Nanobody Replacements Against Calcium-Binding Protein P

The surface this nanobody covers on calcium-binding protein P, from Bacteroidales, is a patch of strands and loops mixing aromatic, aliphatic and charged side chains. Both chains are numbered sequentially, with no antibody numbering scheme.

Target, possibly one domain of the protein: MTIKQKIAIWSAGLLCSTFISCNETACPLNNTVMAQFNFYRMSEGGTEAIQLLDTLTVTAVGTDSVLINRDVSAQSIQIPLSYARPTDTLSLRYANDNGRVVYDTLIITKESYQQFEAPECPTVTFHQIKAIRSTHRYIDTVQIVNPNIDYNATENFKIVFYTTE

Starting nanobody: QVQLVESGGGLVQAGGSLRLSCAASGSIFDYQNVGWYRQAPGKQRELVAAITIMGRLKYADSVKGRFTLSRDNAKNTVYLQMNSLKPEDTAVYYCNVRRRDSYWGQGTQVTVSS

The predicted pose of the binder on its target:
């Protein structure tokens, strides 16, 4: 073997190594996206992030799936939205230590679409939020901050709660 | 629409007691704030005491320890027990219930003489 043949073999091996290390077709580890809801109250300077004083349970109405079970001091929730239904209806149950229970309903209207990443990867369902409304027993207002429910882990919804302190 | 009727106001000497009542025409169980405000002549209306939908009580600092708010949901009635009254407590007292909109009573006069 000549020195030129050894150099050529080393150069070819290095090129193959760089191409082999390109697993650019790796699929996302988590292909489920969640709607992010953050919790606030009104204060003198605008809205202020809070933790709930009451225990929160969130249920998907119609399926009776418990999505959040008795979360204590919740300051946010992440909720998977339906792939099939254009409207998600969520029951929010607030409970205190004295056995008082209050319910609110969230109603979310969206368009769902498949996001294609690569031929060898499963598709991911994203959502475009069209509207949100609620009852107002514990909830003051609900605001859409980012209507795109996708891989970007950003605040999608702001829930402003009533509080007297 | 809820109608509120206050009663129990009047003239009392300093150190005395009064009990205000607010009778509602319908259920107030689902209202997020139920309570009392007051307005003295030339001043803005201010919170005296309120109870939230979850049963949390709030009092103005000026009345803590002297006034007690209570609620009878079966009678759709809110009470304000006012003890150790001072001339500074002289005002028109208004019942209030709030959901999205606020509903107010006509007010009841409380006058505390020296």
């Amino acid at each position: 073997m000549t020195i030129k043949q050894k150099i050529a073999i080393w150069s070819a091996g290095l090129l193959c190594s760089t191409f082999i290390s390109c697993n650019e077709t790796a699929c996302p580890l988590n292909n489920t996206v969640m709607a992010q809801f953050n919790f606030y109250r009104m204060s003198e300077g605008g809205t202020e992030a809070i933790q709930l004083l009451d225990t929160l349970t969130v249920t998907a109405v119609g399926t009776d799936s418990v999505l959040i079970n008795r979360d204590v001091s919740a300051q946010s929730i992440q909720i998977p939205l339906s792939y099939a239904r254009p409207t998600d209806t969520l029951s929010l149950r607030y409970a205190n230590d004295n056995g008082r229970v209050v319910y609110d309903t969230l109603i979310i209207t969206k368009e769902s679409y498949q996001q294609f990443e690569a031929p060898e990867c499963p598709t991911v369902t994203f959502h475009q939020i069209k509207a949100i409304r609620s009852t107002h027993r514990y909830i003051d207002t609900v605001q859409i901050v980012n209507p795109n429910i996708d891989y970007n882990a950003t605040e999608n919804f702001k829930i402003v709660f009533y509080t007297t302190e | 629409q809820v109608q509120l009727v206050e009663s129990g106001g009047g003239l009392v000497q300093a150190g005395g007691s009064l009990r205000l009542s607010c009778a509602a025409s319908g259920s107030i169980f689902d209202y997020q704030n139920v309570g009392w405000y007051r307005q003295a002549p030339g001043k803005q209306r201010e919170l005296v005491a309120a109870i939230t939908i979850m049963g949390r009580l709030k009092y103005a600092d000026s009345v803590k320890g002297r006034f007690t708010l209570s609620r009878d949901n079966a009678k759709n009635t809110v009470y304000l027990q006012m003890n150790s009254l001072k001339p500074e407590d002289t005002a028109v007292y208004y019942c209030n219930v709030r959901r999205r909109d606020s509903y107010w009573g006509q007010g009841t006069q409380v006058t505390v003489s020296s």

Every structure and outcome here comes from computation, not from measurement. Each round alters the reference, meaning the best design so far, and all replacements are in the binder.

1. Arg56 in CDR2 lies against target Leu53 and forms a salt bridge with target Asp54. With R56S, would you expect a stronger or weaker binder? Prediction: much weaker. The model finds no reliable way to place the variant on the target. Serine is short and uncharged, so it probably can neither reach the leucine nor pair with the aspartate.

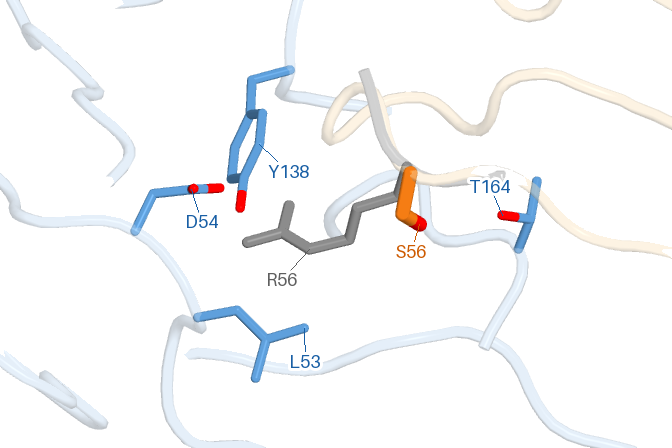
R56S laid onto the earlier design's pose near target Leu53, Asp54, Tyr138 and Thr164, with the old side chain gray, the new one orange and target residues blue. The close-ups each come from a single predicted structure, whose polar contacts are dashed; some don't hold up in repeat predictions, and the text doesn't count them.

2. Arg99 in CDR3 hydrogen-bonds through its backbone to target Tyr162. Does binding rise after R99K? Prediction: yes, it rises, and this becomes the reference. Lys99 rests on Tyr162 and bonds to the backbone of target His136. Binder Arg98 trades its Tyr162 contact for a bond to the backbone of target Thr163. Lysine's slimmer charged tip may let the loop settle more comfortably.

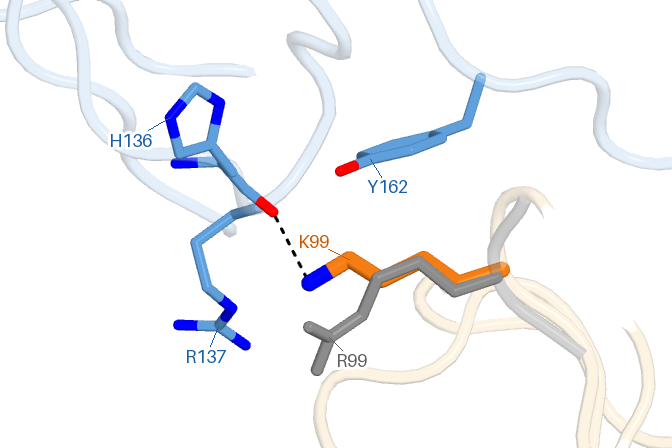
R99K near target His136, Arg137 and Tyr162, with the old binder laid onto the new pose.

3. Met54 in CDR2 nestles among target Asp54, Ala95, Asn96, Arg100, Val102 and Tyr138, and its backbone bonds to Asn96. How does the M54Q variant compare with the reference? Prediction: it binds far more weakly. No dependable complex emerges. Glutamine is similar in length, but its polar amide probably pays a price for burial where methionine's nonpolar chain fits.

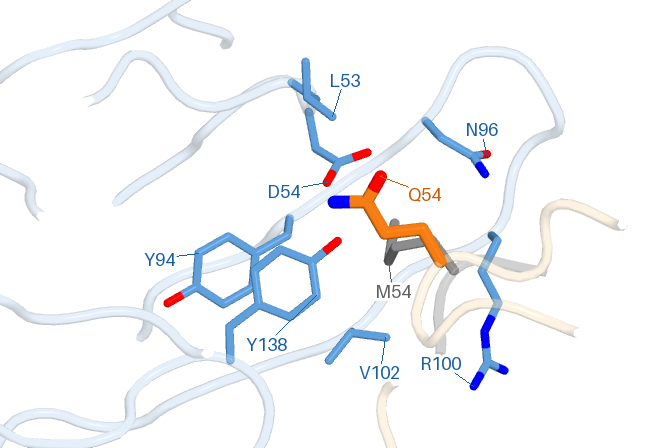
M54Q laid onto the earlier design's pose among target Leu53, Asp54, Tyr94, Asn96, Arg100, Val102 and Tyr138.

4. In CDR1, Phe29 grazes target Arg100 and Arg137, and Asp30 forms a salt bridge with Arg137. Gly55 in CDR2 just brushes target Arg100. Do F29K, D30N and G55Q together reduce affinity? Prediction: yes, affinity seems to drop sharply. The binding position becomes uncertain. Adding a positive charge and removing a negative one beside two arginines may be unfavorable, but the three effects cannot be separated here.

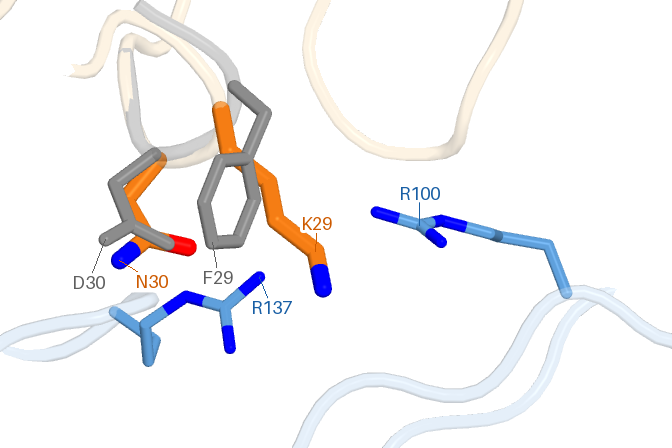
D30N and F29K laid onto the earlier design's pose beside target Arg100 and Arg137.

5. Gln32 in CDR1 bonds to the backbone of target Arg137 and touches target Tyr162. Would Q32I give a stronger or weaker binder? Prediction: stronger, and it is carried forward. Ile32 gives up the hydrogen bond but fits against target Tyr138, Tyr162 and Thr164. A branched hydrocarbon probably suits those two rings better than an amide does.

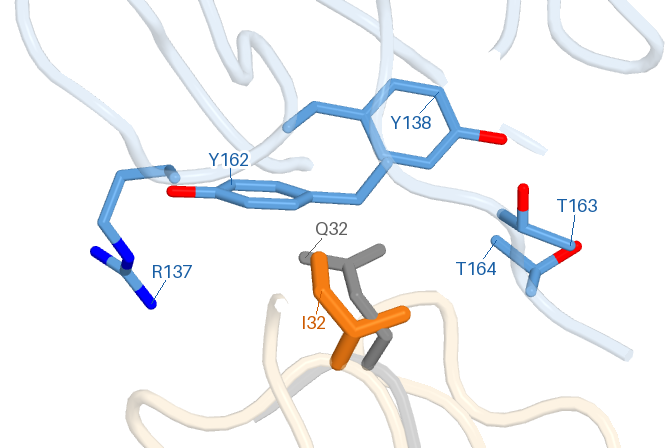
Q32I with target Arg137, Tyr138, Tyr162, Thr163 and Thr164.

6. Ile32 holds those three contacts, Asn33 skims target Thr164 and Glu165, and Lys58 in CDR2 skims Glu165. Does binding rise after I32V, N33D and K58R? Prediction: no, it falls steeply. None of the new residues keeps a stable contact, and binder Arg98 loses its bond to target Thr163. Valine may be too short and aspartate may repel Glu165, though neither is tested alone.

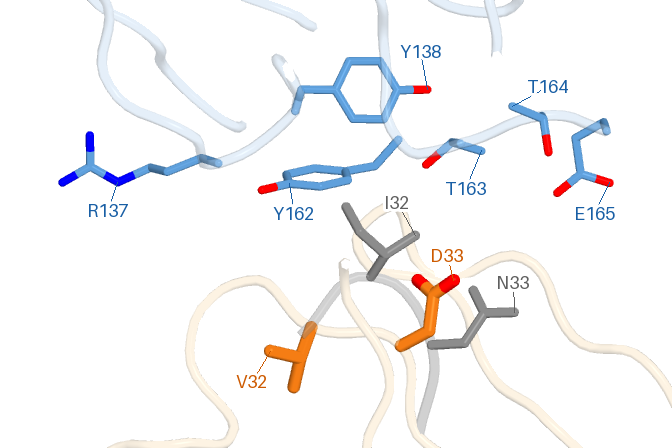
I32V and N33D near target Arg137, Tyr138 and Tyr162 through Glu165.

7. Ile53 in CDR2 touches target Val102, Arg137 and Tyr138, while its backbone bonds to target Arg100. How does the I53L variant bind? Prediction: about as the reference does, so Ile53 stays. Leucine keeps all these contacts, suggesting that either isomer supplies enough nonpolar bulk.

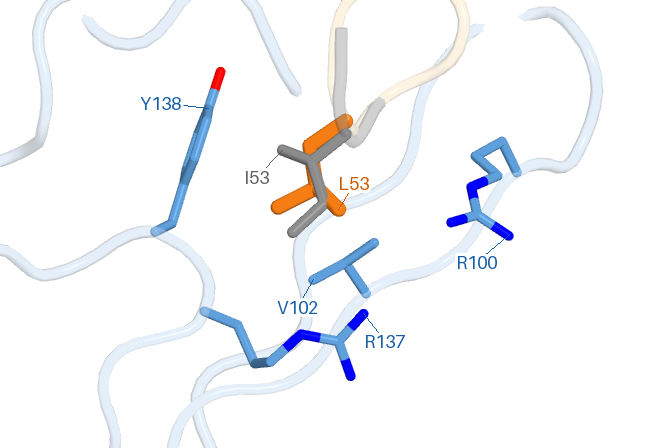
I53L with target Arg100, Val102, Arg137 and Tyr138.

8. Ile53 still sits there, Asn33 lightly meets target Thr164 and Glu165, and Gly55 lightly meets target Arg100. Do N33L, I53L and G55D reduce affinity? Prediction: no, affinity seems to increase, and all three enter the reference. Leu33 leans on Thr164, Asp55 lies against target Arg100, and Leu53 keeps its backbone bond and Val102 contact. Binder Thr52 and Lys58 also reach Thr164. Since I53L alone made little difference, the added nonpolar contact at 33 or the negative charge at 55 is the likelier source.

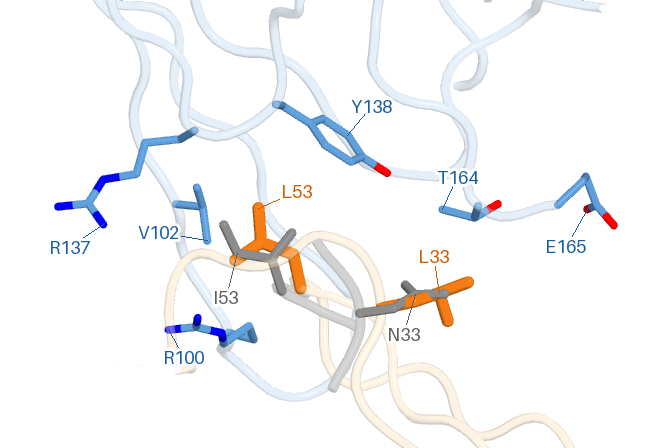
I53L and N33L with target Arg100, Val102, Arg137, Tyr138, Thr164 and Glu165.

9. Arg98 in CDR3 bonds to the backbone of target Thr163 and Glu165. Would you call R98N stronger or weaker? Prediction: weaker. Asn98 makes no lasting contact. Asparagine can donate hydrogen bonds too, but probably lacks the reach.

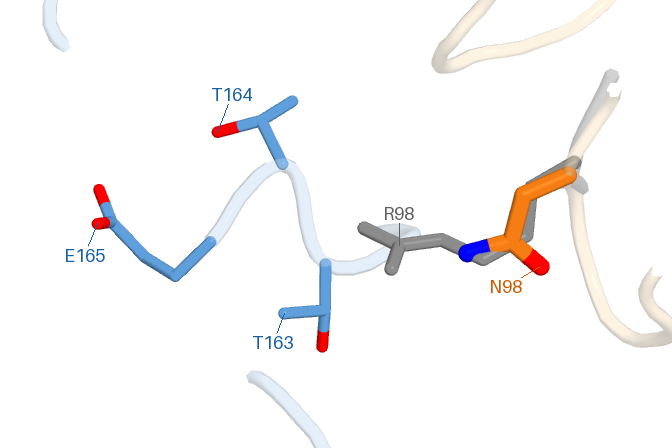
R98N near target Thr163, Thr164 and Glu165.

10. Binder Leu33 touches target Thr164, Asp55 touches target Arg100, and Lys99 engages target His136 and Tyr162. Does binding rise when L33N, D55G and K99R restore the starting residues? Prediction: no, it falls. Asn33 bonds to the Thr164 backbone and Arg99 matches lysine's contacts, but Gly55 holds nothing, and binder Thr52 and Lys58 let go of Thr164. The thinner packing may be responsible, though no single replacement can be blamed.

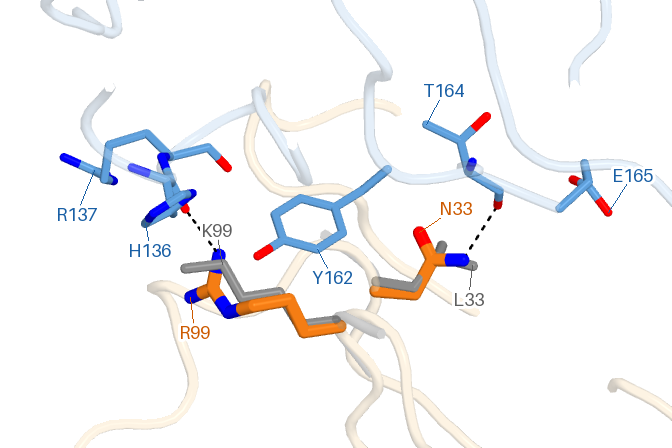
K99R and L33N with target His136, Arg137, Tyr162, Thr164 and Glu165.

11. Val34 in CDR1 has no regular contact with the target. How does V34T compare? Prediction: it binds much as the reference does, and is not kept. Threonine also stays clear of the target, and its similar shape probably disturbs little.

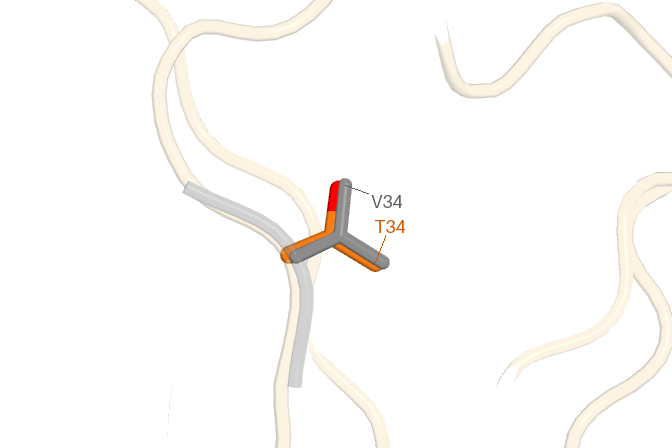
V34T, with no target residue close enough to be drawn.

12. Lys99 bonds to the backbone of target His136 and rests on target Tyr162. Does K99Y reduce affinity? Prediction: yes, affinity seems to decrease greatly. Tyr99 only grazes both, while binder Asp55 and Lys58 lose their contacts with target Arg100 and Thr164, respectively. A rigid ring probably cannot follow lysine's path to that backbone.

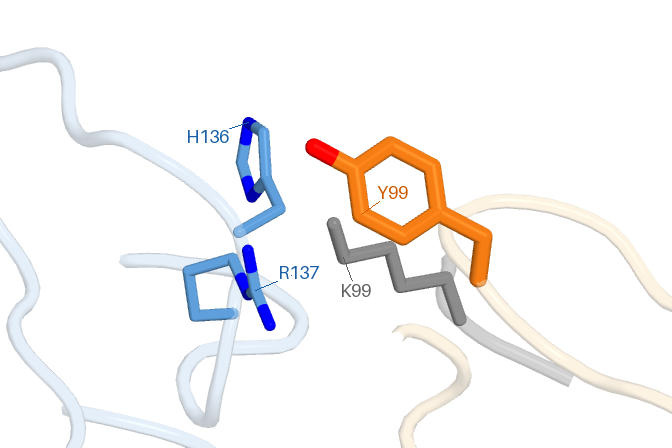
K99Y near target His136 and Arg137, with the old binder laid onto the new pose.

13. Three binder residues form salt bridges: Asp30 with target Arg137, Arg56 with target Asp54, and Arg100 in CDR3 with target Asp140. The two arginines also touch target Leu53 and Tyr162, respectively. Would D30R, R56Y and R100I make a stronger or weaker binder? Prediction: far weaker. The model cannot settle on a complex. All three charge pairs are removed, and round 1 suggests that losing Arg56 could be enough.

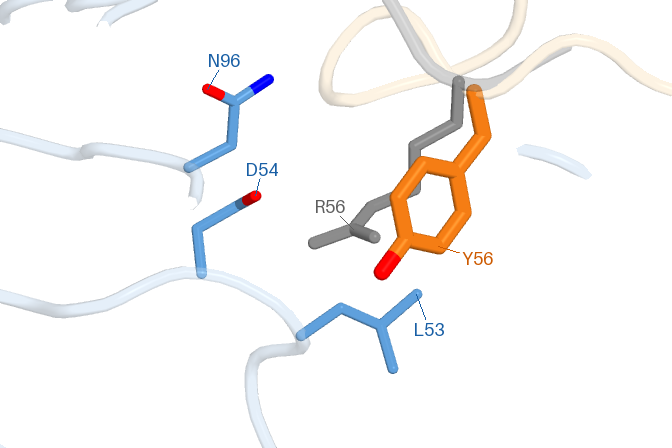
R56Y laid onto the earlier design's pose beside target Leu53, Asp54 and Asn96.

14. Consider Asp30 alone, paired with target Arg137. Does binding rise after D30L? Prediction: no, it stays flat, and Asp30 remains. Leu30 makes no consistent contact. The salt bridge may be worth little, as often happens when water competes for both charges.

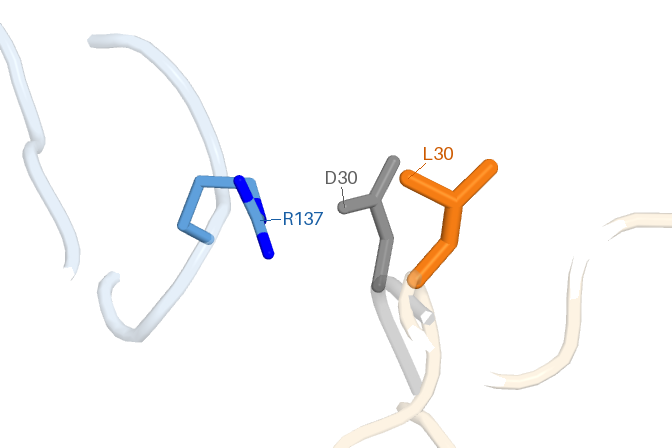
D30L beside target Arg137.

15. Starting from the same Asp30 salt bridge, how does the D30Y variant bind? Prediction: about as tightly as the reference, which stands. Tyr30 only brushes target Arg137, while binder Phe29 gains packing and a backbone bond there. The position apparently has room for a ring but no need of one.

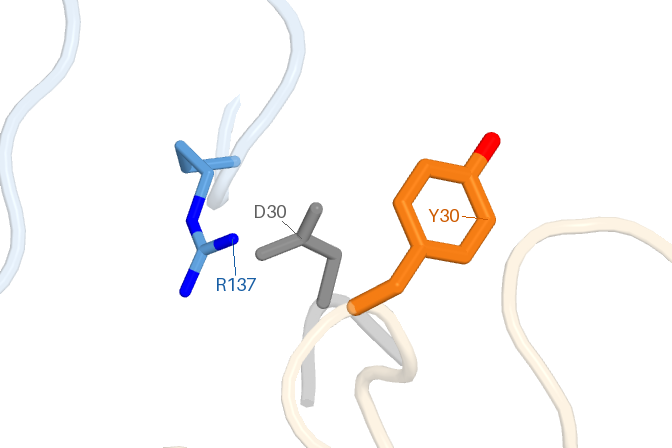
D30Y beside target Arg137.

16. Binder Ile32 fits against target Tyr138, Tyr162 and Thr164, Leu53 meets target Arg100 and Val102, and Lys99 meets target His136 and Tyr162. Do I32Y, L53I and K99R reduce affinity? Prediction: yes, affinity seems to decrease. Tyr32 shifts to Tyr162 and Thr163, Ile53 adds target Arg137, and Arg99 loses the His136 bond. Binder Arg100 leaves target Asp140 for His136, and binder Thr52 and Lys58 release Thr164. Earlier rounds cast suspicion on positions 32 and 99, without settling their shares.

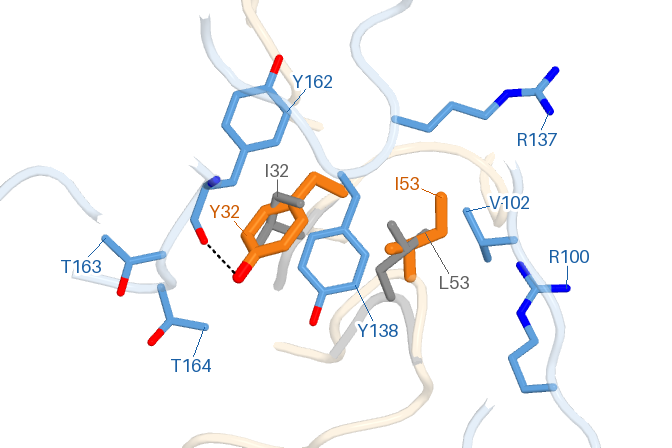
I32Y and L53I with target Arg100, Val102, Arg137, Tyr138, Tyr162, Thr163 and Thr164.

17. Asp30 still pairs with target Arg137. Would D30N be stronger or weaker? Prediction: neither; it is comparable and is not adopted. Asn30 keeps a hydrogen bond without the charge. This hints that round 4 owed more to F29K or G55Q, although the reference then was different.

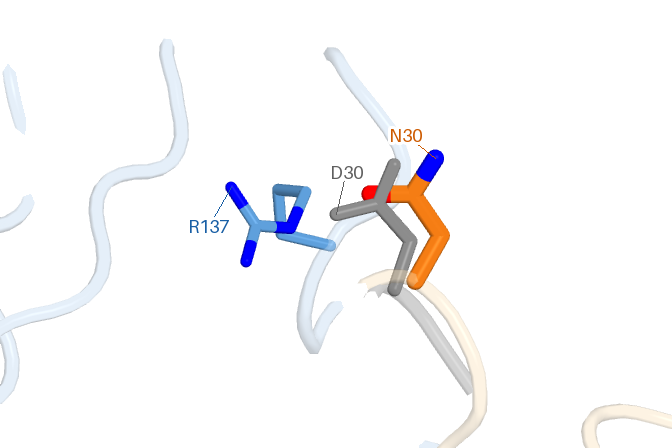
D30N beside target Arg137.

18. D30G removes the side chain that pairs with target Arg137 altogether. Does binding rise? Prediction: no, it holds level, and the reference is unchanged. Gly30 scarcely reaches the arginine, again suggesting that this salt bridge is dispensable.

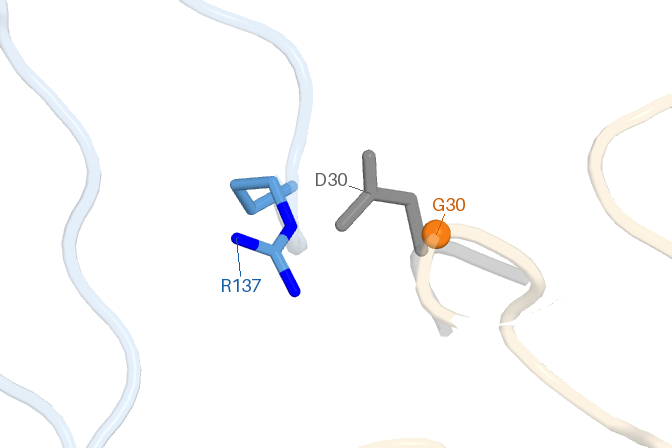
D30G beside target Arg137.

The best design overall comes from round 8 and carries Q32I, N33L, I53L, G55D and R99K. It is predicted to bind far better than the start, with a confidently modelled interface.

Final nanobody: QVQLVESGGGLVQAGGSLRLSCAASGSIFDYILVGWYRQAPGKQRELVAAITLMDRLKYADSVKGRFTLSRDNAKNTVYLQMNSLKPEDTAVYYCNVRKRDSYWGQGTQVTVSS

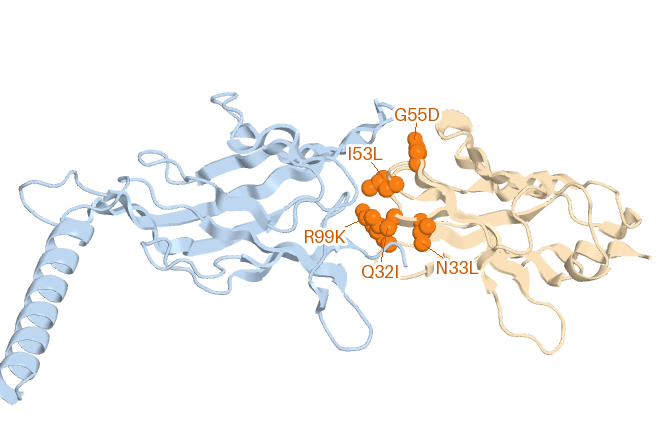
The whole final complex, with the target pale blue, the binder pale orange and side chains that differ from the start as orange spheres.

So what does this target want? In CDR2, the predictions favor nonpolar Met54 among target Tyr94, Ala95, Asn96 and Val102, and long, positive Arg56 reaching target Leu53 and Asp54. Binder position 53 accepts leucine or isoleucine. In CDR1, they favor Ile32 against target Tyr138 and Tyr162. Leu33 by target Thr164 and Asp55 by target Arg100 are supported only as part of a group.

In CDR3, they favor long, positive side chains: Arg98 for the backbone of target Thr163 and Glu165, and Lys99 for that of target His136. Binder Arg100 pairs with target Asp140 but is never tested alone. Position 30 tolerates every single replacement tried, and position 34 accepts threonine. The changes to avoid, by these predictions, are a polar amide at 54, a short side chain at 56 or 98, and an aromatic ring at 99.